# Designing a minibinder against a YkgJ family cysteine cluster protein

This site on a bacterial YkgJ family cysteine cluster protein mixes acidic, basic and greasy side chains across helices and loops. A 64-residue binder has to cover nonpolar surface while finding partners for the charges beside it. All structures and binding outcomes here are computed by a model, not measured in an assay.

Target sequence: MAYDPEMIQPKRKQPAASEIETDLSRIQRFSQEHDDENWEFRSWLKQNAPDNIDGIVEALSQKYFSLIDCTQCANCCRSLQTEFKKSELHAIAKTLGQSMEAFEKQFMSEGMVNPPCPMLDGKLCTIYENRPEVCRSFPHLEQPGFTTRLIGVIDNVAICPIAFNAFEELKTKLGWLQGRHNRQH

Starting binder: MDYYFDDYRVRLILDDGSFYLILYYDGRRYVRRYRNRDHRFNARDQRDLAEEFYNYFRIFRFRR

Modelled complex:
Amino acid sequence: MAYDPEMIQPKRKQPAASEIETDLSRIQRFSQEHDDENWEFRSWLKQNAPDNIDGIVEALSQKYFSLIDCTQCANCCRSLQTEFKKSELHAIAKTLGQSMEAFEKQFMSEGMVNPPCPMLDGKLCTIYENRPEVCRSFPHLEQPGFTTRLIGVIDNVAICPIAFNAFEELKTKLGWLQGRHNRQH
Amino acid sequence: MDYYFDDYRVRLILDDGSFYLILYYDGRRYVRRYRNRDHRFNARDQRDLAEEFYNYFRIFRFRR
Repeated sequence: MAYDPEMIQPKRKQPAASEIETDLSRIQRFSQEHDDENWEFRSWLKQNAPDNIDGIVEALSQKYFSLIDCTQCANCCRSLQTEFKKSELHAIAKTLGQSMEAFEKQFMSEGMVNPPCPMLDGKLCTIYENRPEVCRSFPHLEQPGFTTRLIGVIDNVAICPIAFNAFEELKTKLGWLQGRHNRQH
Repeated sequence: MDYYFDDYRVRLILDDGSFYLILYYDGRRYVRRYRNRDHRFNARDQRDLAEEFYNYFRIFRFRR
């Protein structure tokens, strides 16, 4: 019996809501404990990723963006140094009522804005609907060429619940995690 | 070992227990250190690491 459509109220969980991890400490710990696993998976992806890998990852990203509220997290905004386009920096400085020179002196080093981001109020980006491109695309799962930037994806898995959950689900969706378990036993 | 992508230079340094990727662009440099748990990287693997670092930086800029 491969399918049972009449299991009334099947114990089928809504997969994302009941199985997602959003605790930043647990995400960091799991990423440390599974570092070898993640690098093995990277190696497997470089050799074996299906032709439609970008579409698969895009769907996973969209799923977890719909289930995880960045305004309740803000880990990347609080902890990461970020490079913005010059036009975006000008807009941010203008919003704060500062010249670019004052903004650079106060908030930047080596061409990047230092954390915590000056646009952050608590966990809320005060320009969320008009975020710079890099913030809008973070954790960068939805652009073509997923397997050509995996080292950066693995970095983001340790800090971003969206990246973490998408990457973990990808391992099972591609059958890789089950195959790894079978080879160990 | 140095790898060149457009106007970017990426240097990979293999060290005992670690490897480093350094991207040089426009007089600036960006460095990340990664654990190397005795994984041997052949020449293709090393180029792939450098290219992934370049692609991530060029396309999305750094968040570190």

Changes are always in the binder. Each mutant is compared with the baseline, the best design so far.

1. With His39Tyr and Glu51Arg introduced, binding is predicted to weaken greatly. The old residues only graze target Asp36 and Thr148, and neither replacement keeps a steady contact. The binder shifts, losing salt bridges to target Glu83 and Asp36, so the damage reaches beyond the changed positions.

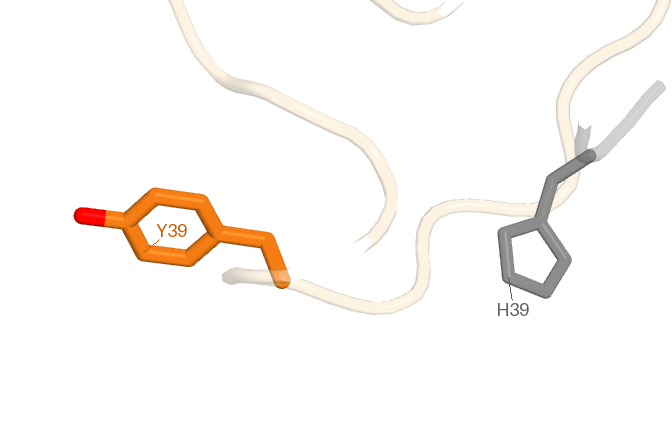
His39Tyr, with no target residue near enough to draw; close-ups show old side chains in gray, new ones in orange and target residues in blue. Throughout, dashed lines are the polar contacts of just the one model drawn; the text goes by what most predictions agree on, which may be fewer bonds.

2. According to the model, Arg37His, Glu52Arg and Arg63Ala likely diminish binding severely. No reliable pose emerges. In the baseline, Arg37 pairs with target Asp36, Arg63 lies against a largely nonpolar patch around target Leu80 and Phe138, and Glu52 bridges target Arg42 and Lys46. Reversing that last charge plausibly causes repulsion, though all three changes could contribute.

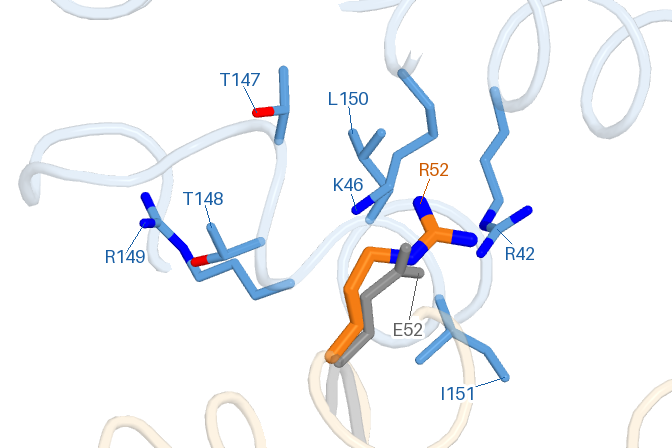
Glu52Arg overlaid on the earlier pose, near target Arg42, Lys46 and Ile151.

3. For Tyr34Arg, Asp48Asn and Phe57Pro, the prediction is that binding deteriorates sharply. The model cannot place this mutant confidently. The changes remove a ring touching target Ile151 and Asp155, neutralize an acid beside target Lys46, and put proline into the binder's helix, which it may distort.

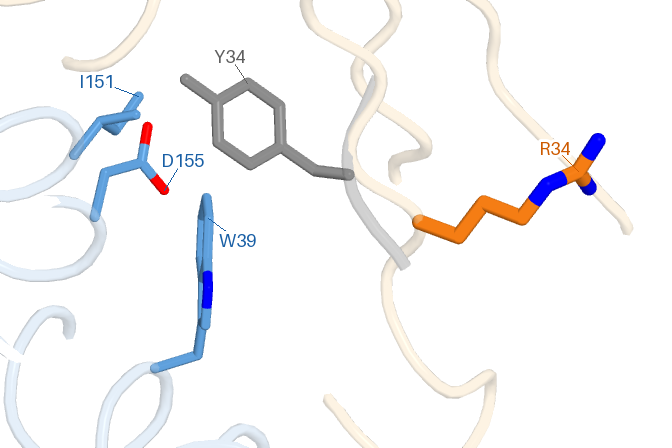
Tyr34Arg with target Trp39, Ile151 and Asp155.

4. The Phe19Tyr, Arg32His, Phe62Arg mutant shows far poorer predicted binding. Phe19 rests on target Trp39 and Ile151, whereas Tyr19 has no steady contact, perhaps because its hydroxyl suits that greasy surface poorly. His32 reduces a salt bridge with target Asp155 to a hydrogen bond. Arg62 gains a backbone hydrogen bond to target Glu83, apparently too little to compensate.

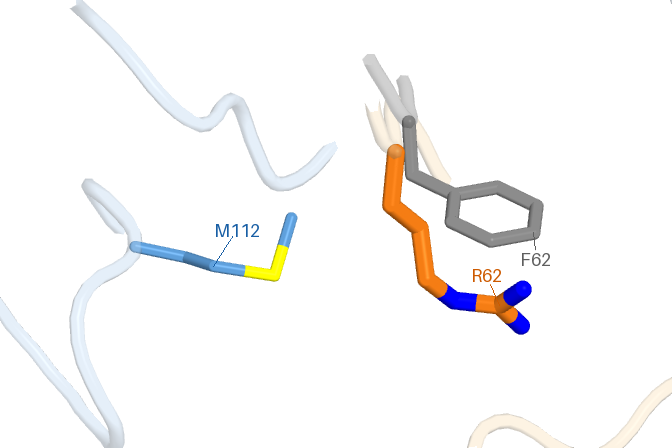
Phe62Arg with target Met112.

5. Arg28Phe and Arg37Pro basically leave predicted binding as it was. Salt bridges to target Glu83 and Asp36 disappear, but binder Arg40 takes over Asp36 and joins binder Phe41 against target Trp39. Neighbors may be covering the loss. The baseline stays.

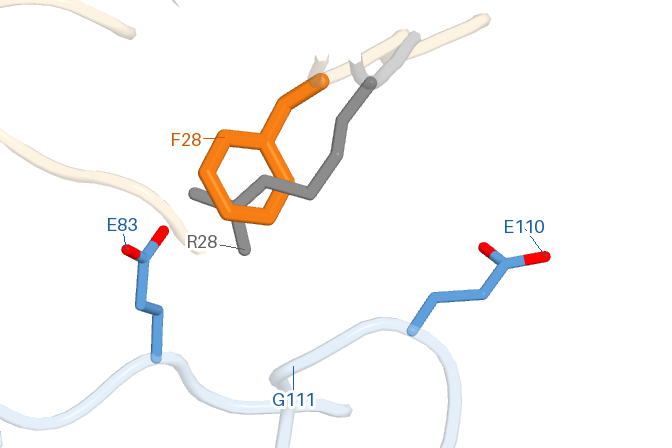
Arg28Phe with target Glu83, Glu110 and Gly111.

6. Glu52Trp with Tyr56Ser looks like a large step backward in the model. No dependable pose is found. Tryptophan cannot reproduce Glu52's salt bridges, and serine is probably too short to replace Tyr56, which contacts target His140 and Gly152 and hydrogen-bonds to target Asn156.

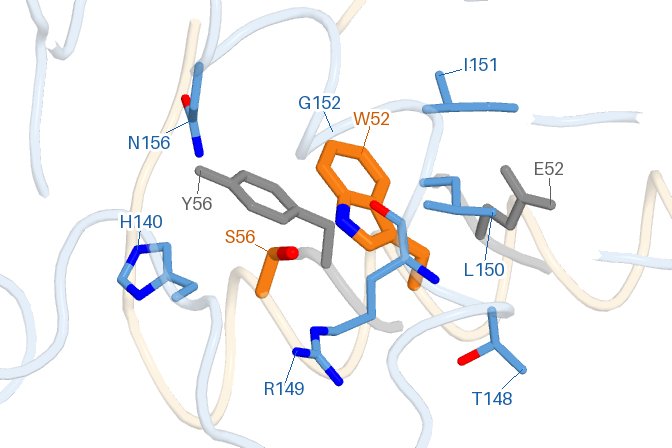
Glu52Trp and Tyr56Ser with target His140, Ile151, Gly152 and Asn156.

7. If Leu14Val, Ile59Leu and Phe60Asn are introduced, binding is expected to improve. Position 14 has no steady target contact either way. Leu59 reaches target His140 and Arg149, which Phe60 previously covered, while Asn60 hydrogen-bonds to His140. This division of packing and polar roles may explain the gain. All three changes enter the baseline.

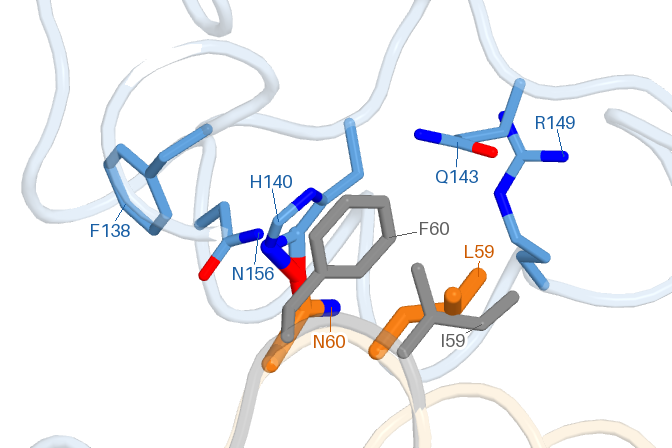
Phe60Asn and Ile59Leu with target Phe138, His140 and Arg149.

8. From the model's output, Arg35Lys, Glu51Arg and Asn60Tyr likely diminish binding. Lys35 loses Arg35's salt bridge to target Asp36, and Arg51 only brushes target Thr148, where Glu51 sat closely. Tyr60 trades the hydrogen bond with target His140 for one with target Arg149.

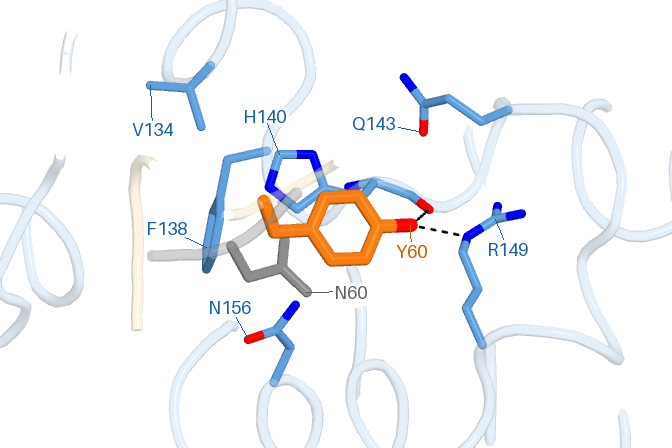
Asn60Tyr with target Phe138, His140 and Arg149.

9. The forecast for Arg35Lys with Glu52Tyr is that binding deteriorates badly. The pose becomes uncertain. Since mutant 8 still docks with Lys35, suspicion falls on Tyr52, which offers no negative charge to target Arg42 and Lys46.

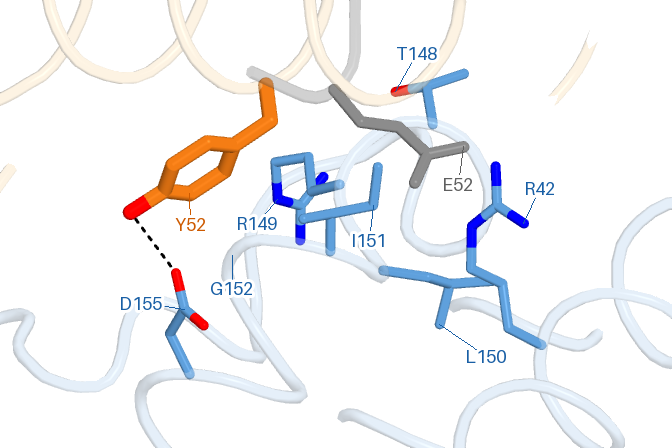
Glu52Tyr with target Arg42, Thr148 and Ile151.

10. The Leu21Lys, Asn60Ile mutant shows much poorer modelled binding. Ile60 loses Asn60's hydrogen bond to target His140 and finds no steady partner. Leu21 only skims target Ile151 and Lys21 has no lasting contact, but a charge here may disturb nearby nonpolar packing: binder Phe19 leaves target Trp39, and binder Tyr34 leaves Ile151.

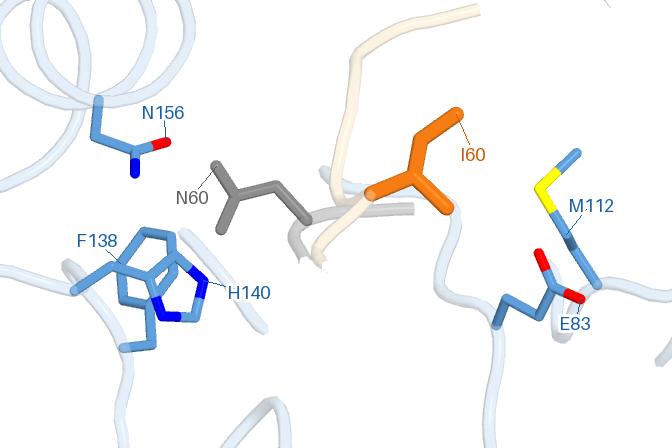
Asn60Ile with target Glu83, Phe138 and His140.

11. Tyr34Arg, Arg37Met and Leu49Glu are predicted to reduce binding drastically. No trustworthy pose results. Tyr34 and Leu49 both cover target Trp39 and Ile151, a surface probably ill suited to charged replacements. Methionine also cannot keep Arg37's salt bridges to target Asp35 and Asp36.

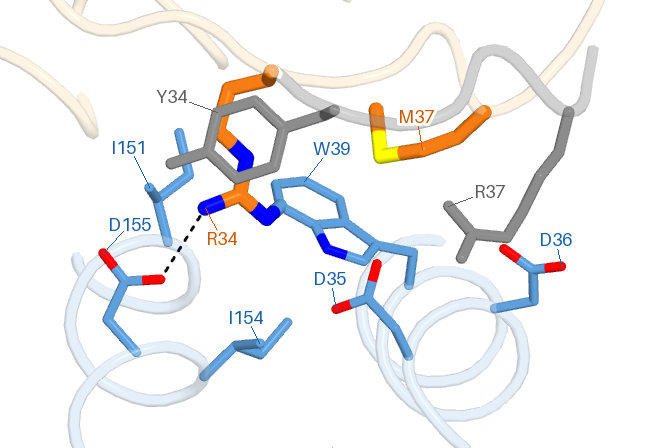
Tyr34Arg and Arg37Met with target Asp35, Asp36, Trp39 and Ile151.

12. The Tyr3Phe, Leu59Ile, Phe62Met mutant looks like a wash in the prediction. Position 3 remains off the interface, and Ile59 still touches target His140. Met62 keeps Phe62's contacts with target Leu80 and Phe138 and extends to target Cys76 and Val134, but drops a backbone hydrogen bond to target Gln81. These differences may cancel, and the baseline stays.

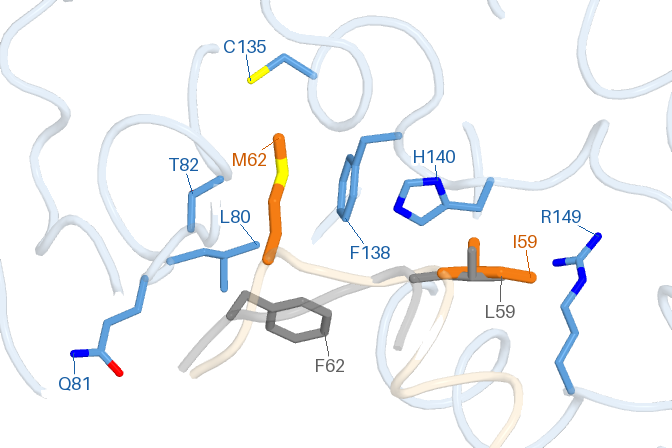
Phe62Met and Leu59Ile with target Leu80, Phe138 and His140.

13. With Leu49Ala, Glu51Asp and Arg64Ala, binding is predicted to weaken. Each shortens a side chain, and lost reach is the likely cost. Ala49 gives up Leu49's packing against target Trp39 and Ile151, Asp51 scarcely meets target Thr148, and Ala64 loses Arg64's hydrogen bond to target Gln81.

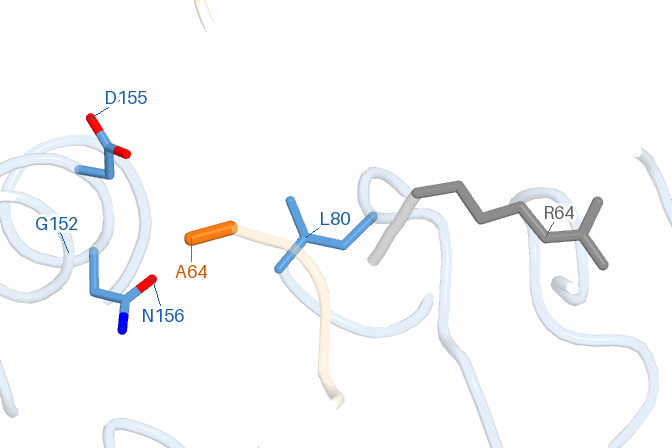
Arg64Ala with target Leu80, Gly152 and Asp155.

14. By the model's account, Asp6Gly and Asn60Gly likely enhance binding. Position 6 makes no steady target contact before or after. Gly60 gives up Asn60's hydrogen bond to target His140 and pairs its backbone with that of target Glu83. Binder Arg61 gains contact with target Cys76, and binder Phe53 with target Ile151. Glycine's flexibility may let the tail settle differently. Both changes enter the baseline.

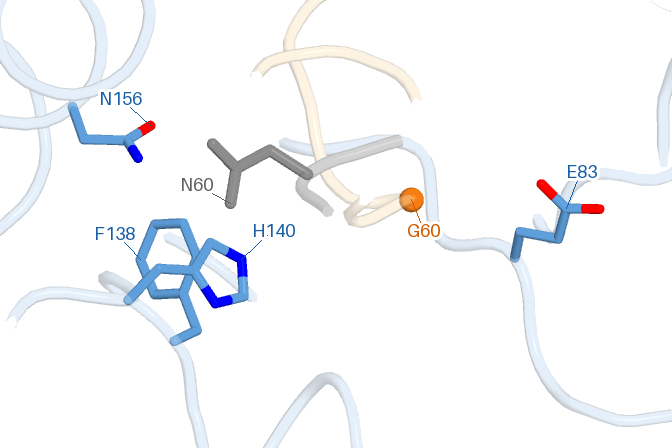
Asn60Gly with target Glu83, Phe138 and His140.

15. For Tyr34Arg, Arg61Tyr and Phe62Asn, predicted binding deteriorates steeply. Arg61 lies along target Cys76, Leu80, Val134 and Phe138 and hydrogen-bonds to target Thr82, a combination suited to a long chain with a polar tip. Tyr61 keeps none of this. Asn62 loses Phe62's backbone bond to target Gln81 and contact with target Met112. Arg34 stays against target Trp39 and pairs with target Asp35, but the pose shifts and binder Arg35 and Arg37 each lose a salt bridge.

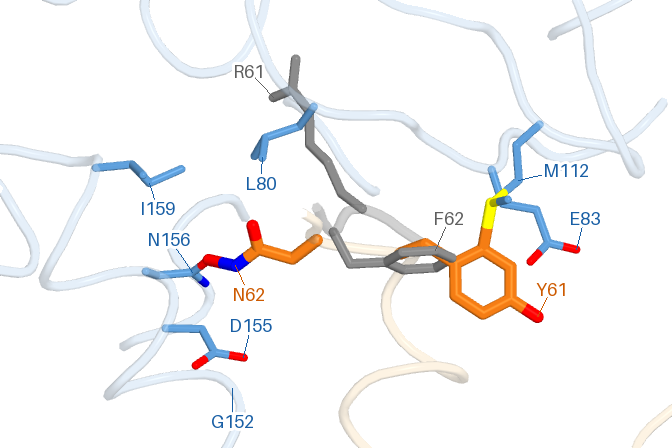
Arg61Tyr and Phe62Asn with target Leu80, Glu83 and Met112.

The best design is mutant 14, carrying Asp6Gly, Leu14Val, Ile59Leu and Phe60Gly relative to the start. Its predicted binding is far better than the starting binder's, and its modelled interface is confident.

Final binder: MDYYFGDYRVRLIVDDGSFYLILYYDGRRYVRRYRNRDHRFNARDQRDLAEEFYNYFRLGRFRR

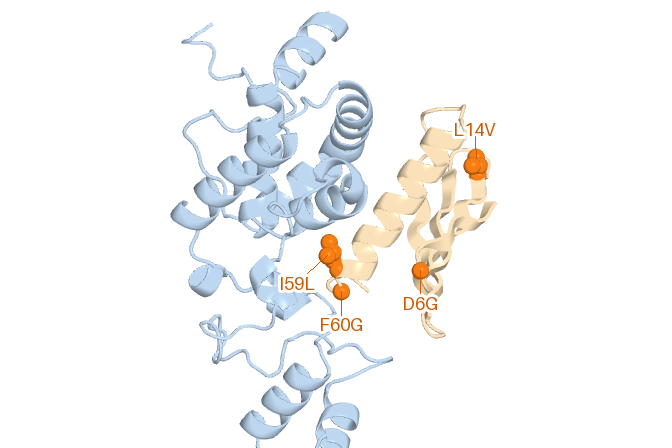
The final complex, with the target pale blue, the binder pale orange and side chains that differ from the start as orange spheres.

## What the predictions favor

Every mutant combines changes, so individual preferences are inferences. At the center, the predictions favor Glu52, bridging target Arg42 and Lys46 and hydrogen-bonding to the backbone of target Ile151. Beside it, binder Asn55 and Tyr56 supply hydrogen bonds to target Thr148 and Asp155. Target Trp39 and Ile151 suit nonpolar or aromatic cover from binder Phe19, Tyr34, Leu49 and Phe53. Target Asp35 and Asp36 suit nearby arginines, here at binder positions 35 and 37, though the exact placement seems flexible.

Toward the tail, the predictions favor leucine or isoleucine at binder position 59 against target His140, glycine at 60, backbone pairing with target Gln81 and Glu83, and a long side chain such as Arg61 across the target's Leu80 and Phe138 patch. They argue against arginine or aromatics at binder position 52, new charges at 21, 34 or 49, proline at helix position 57, and shortening side chains that already reach the target.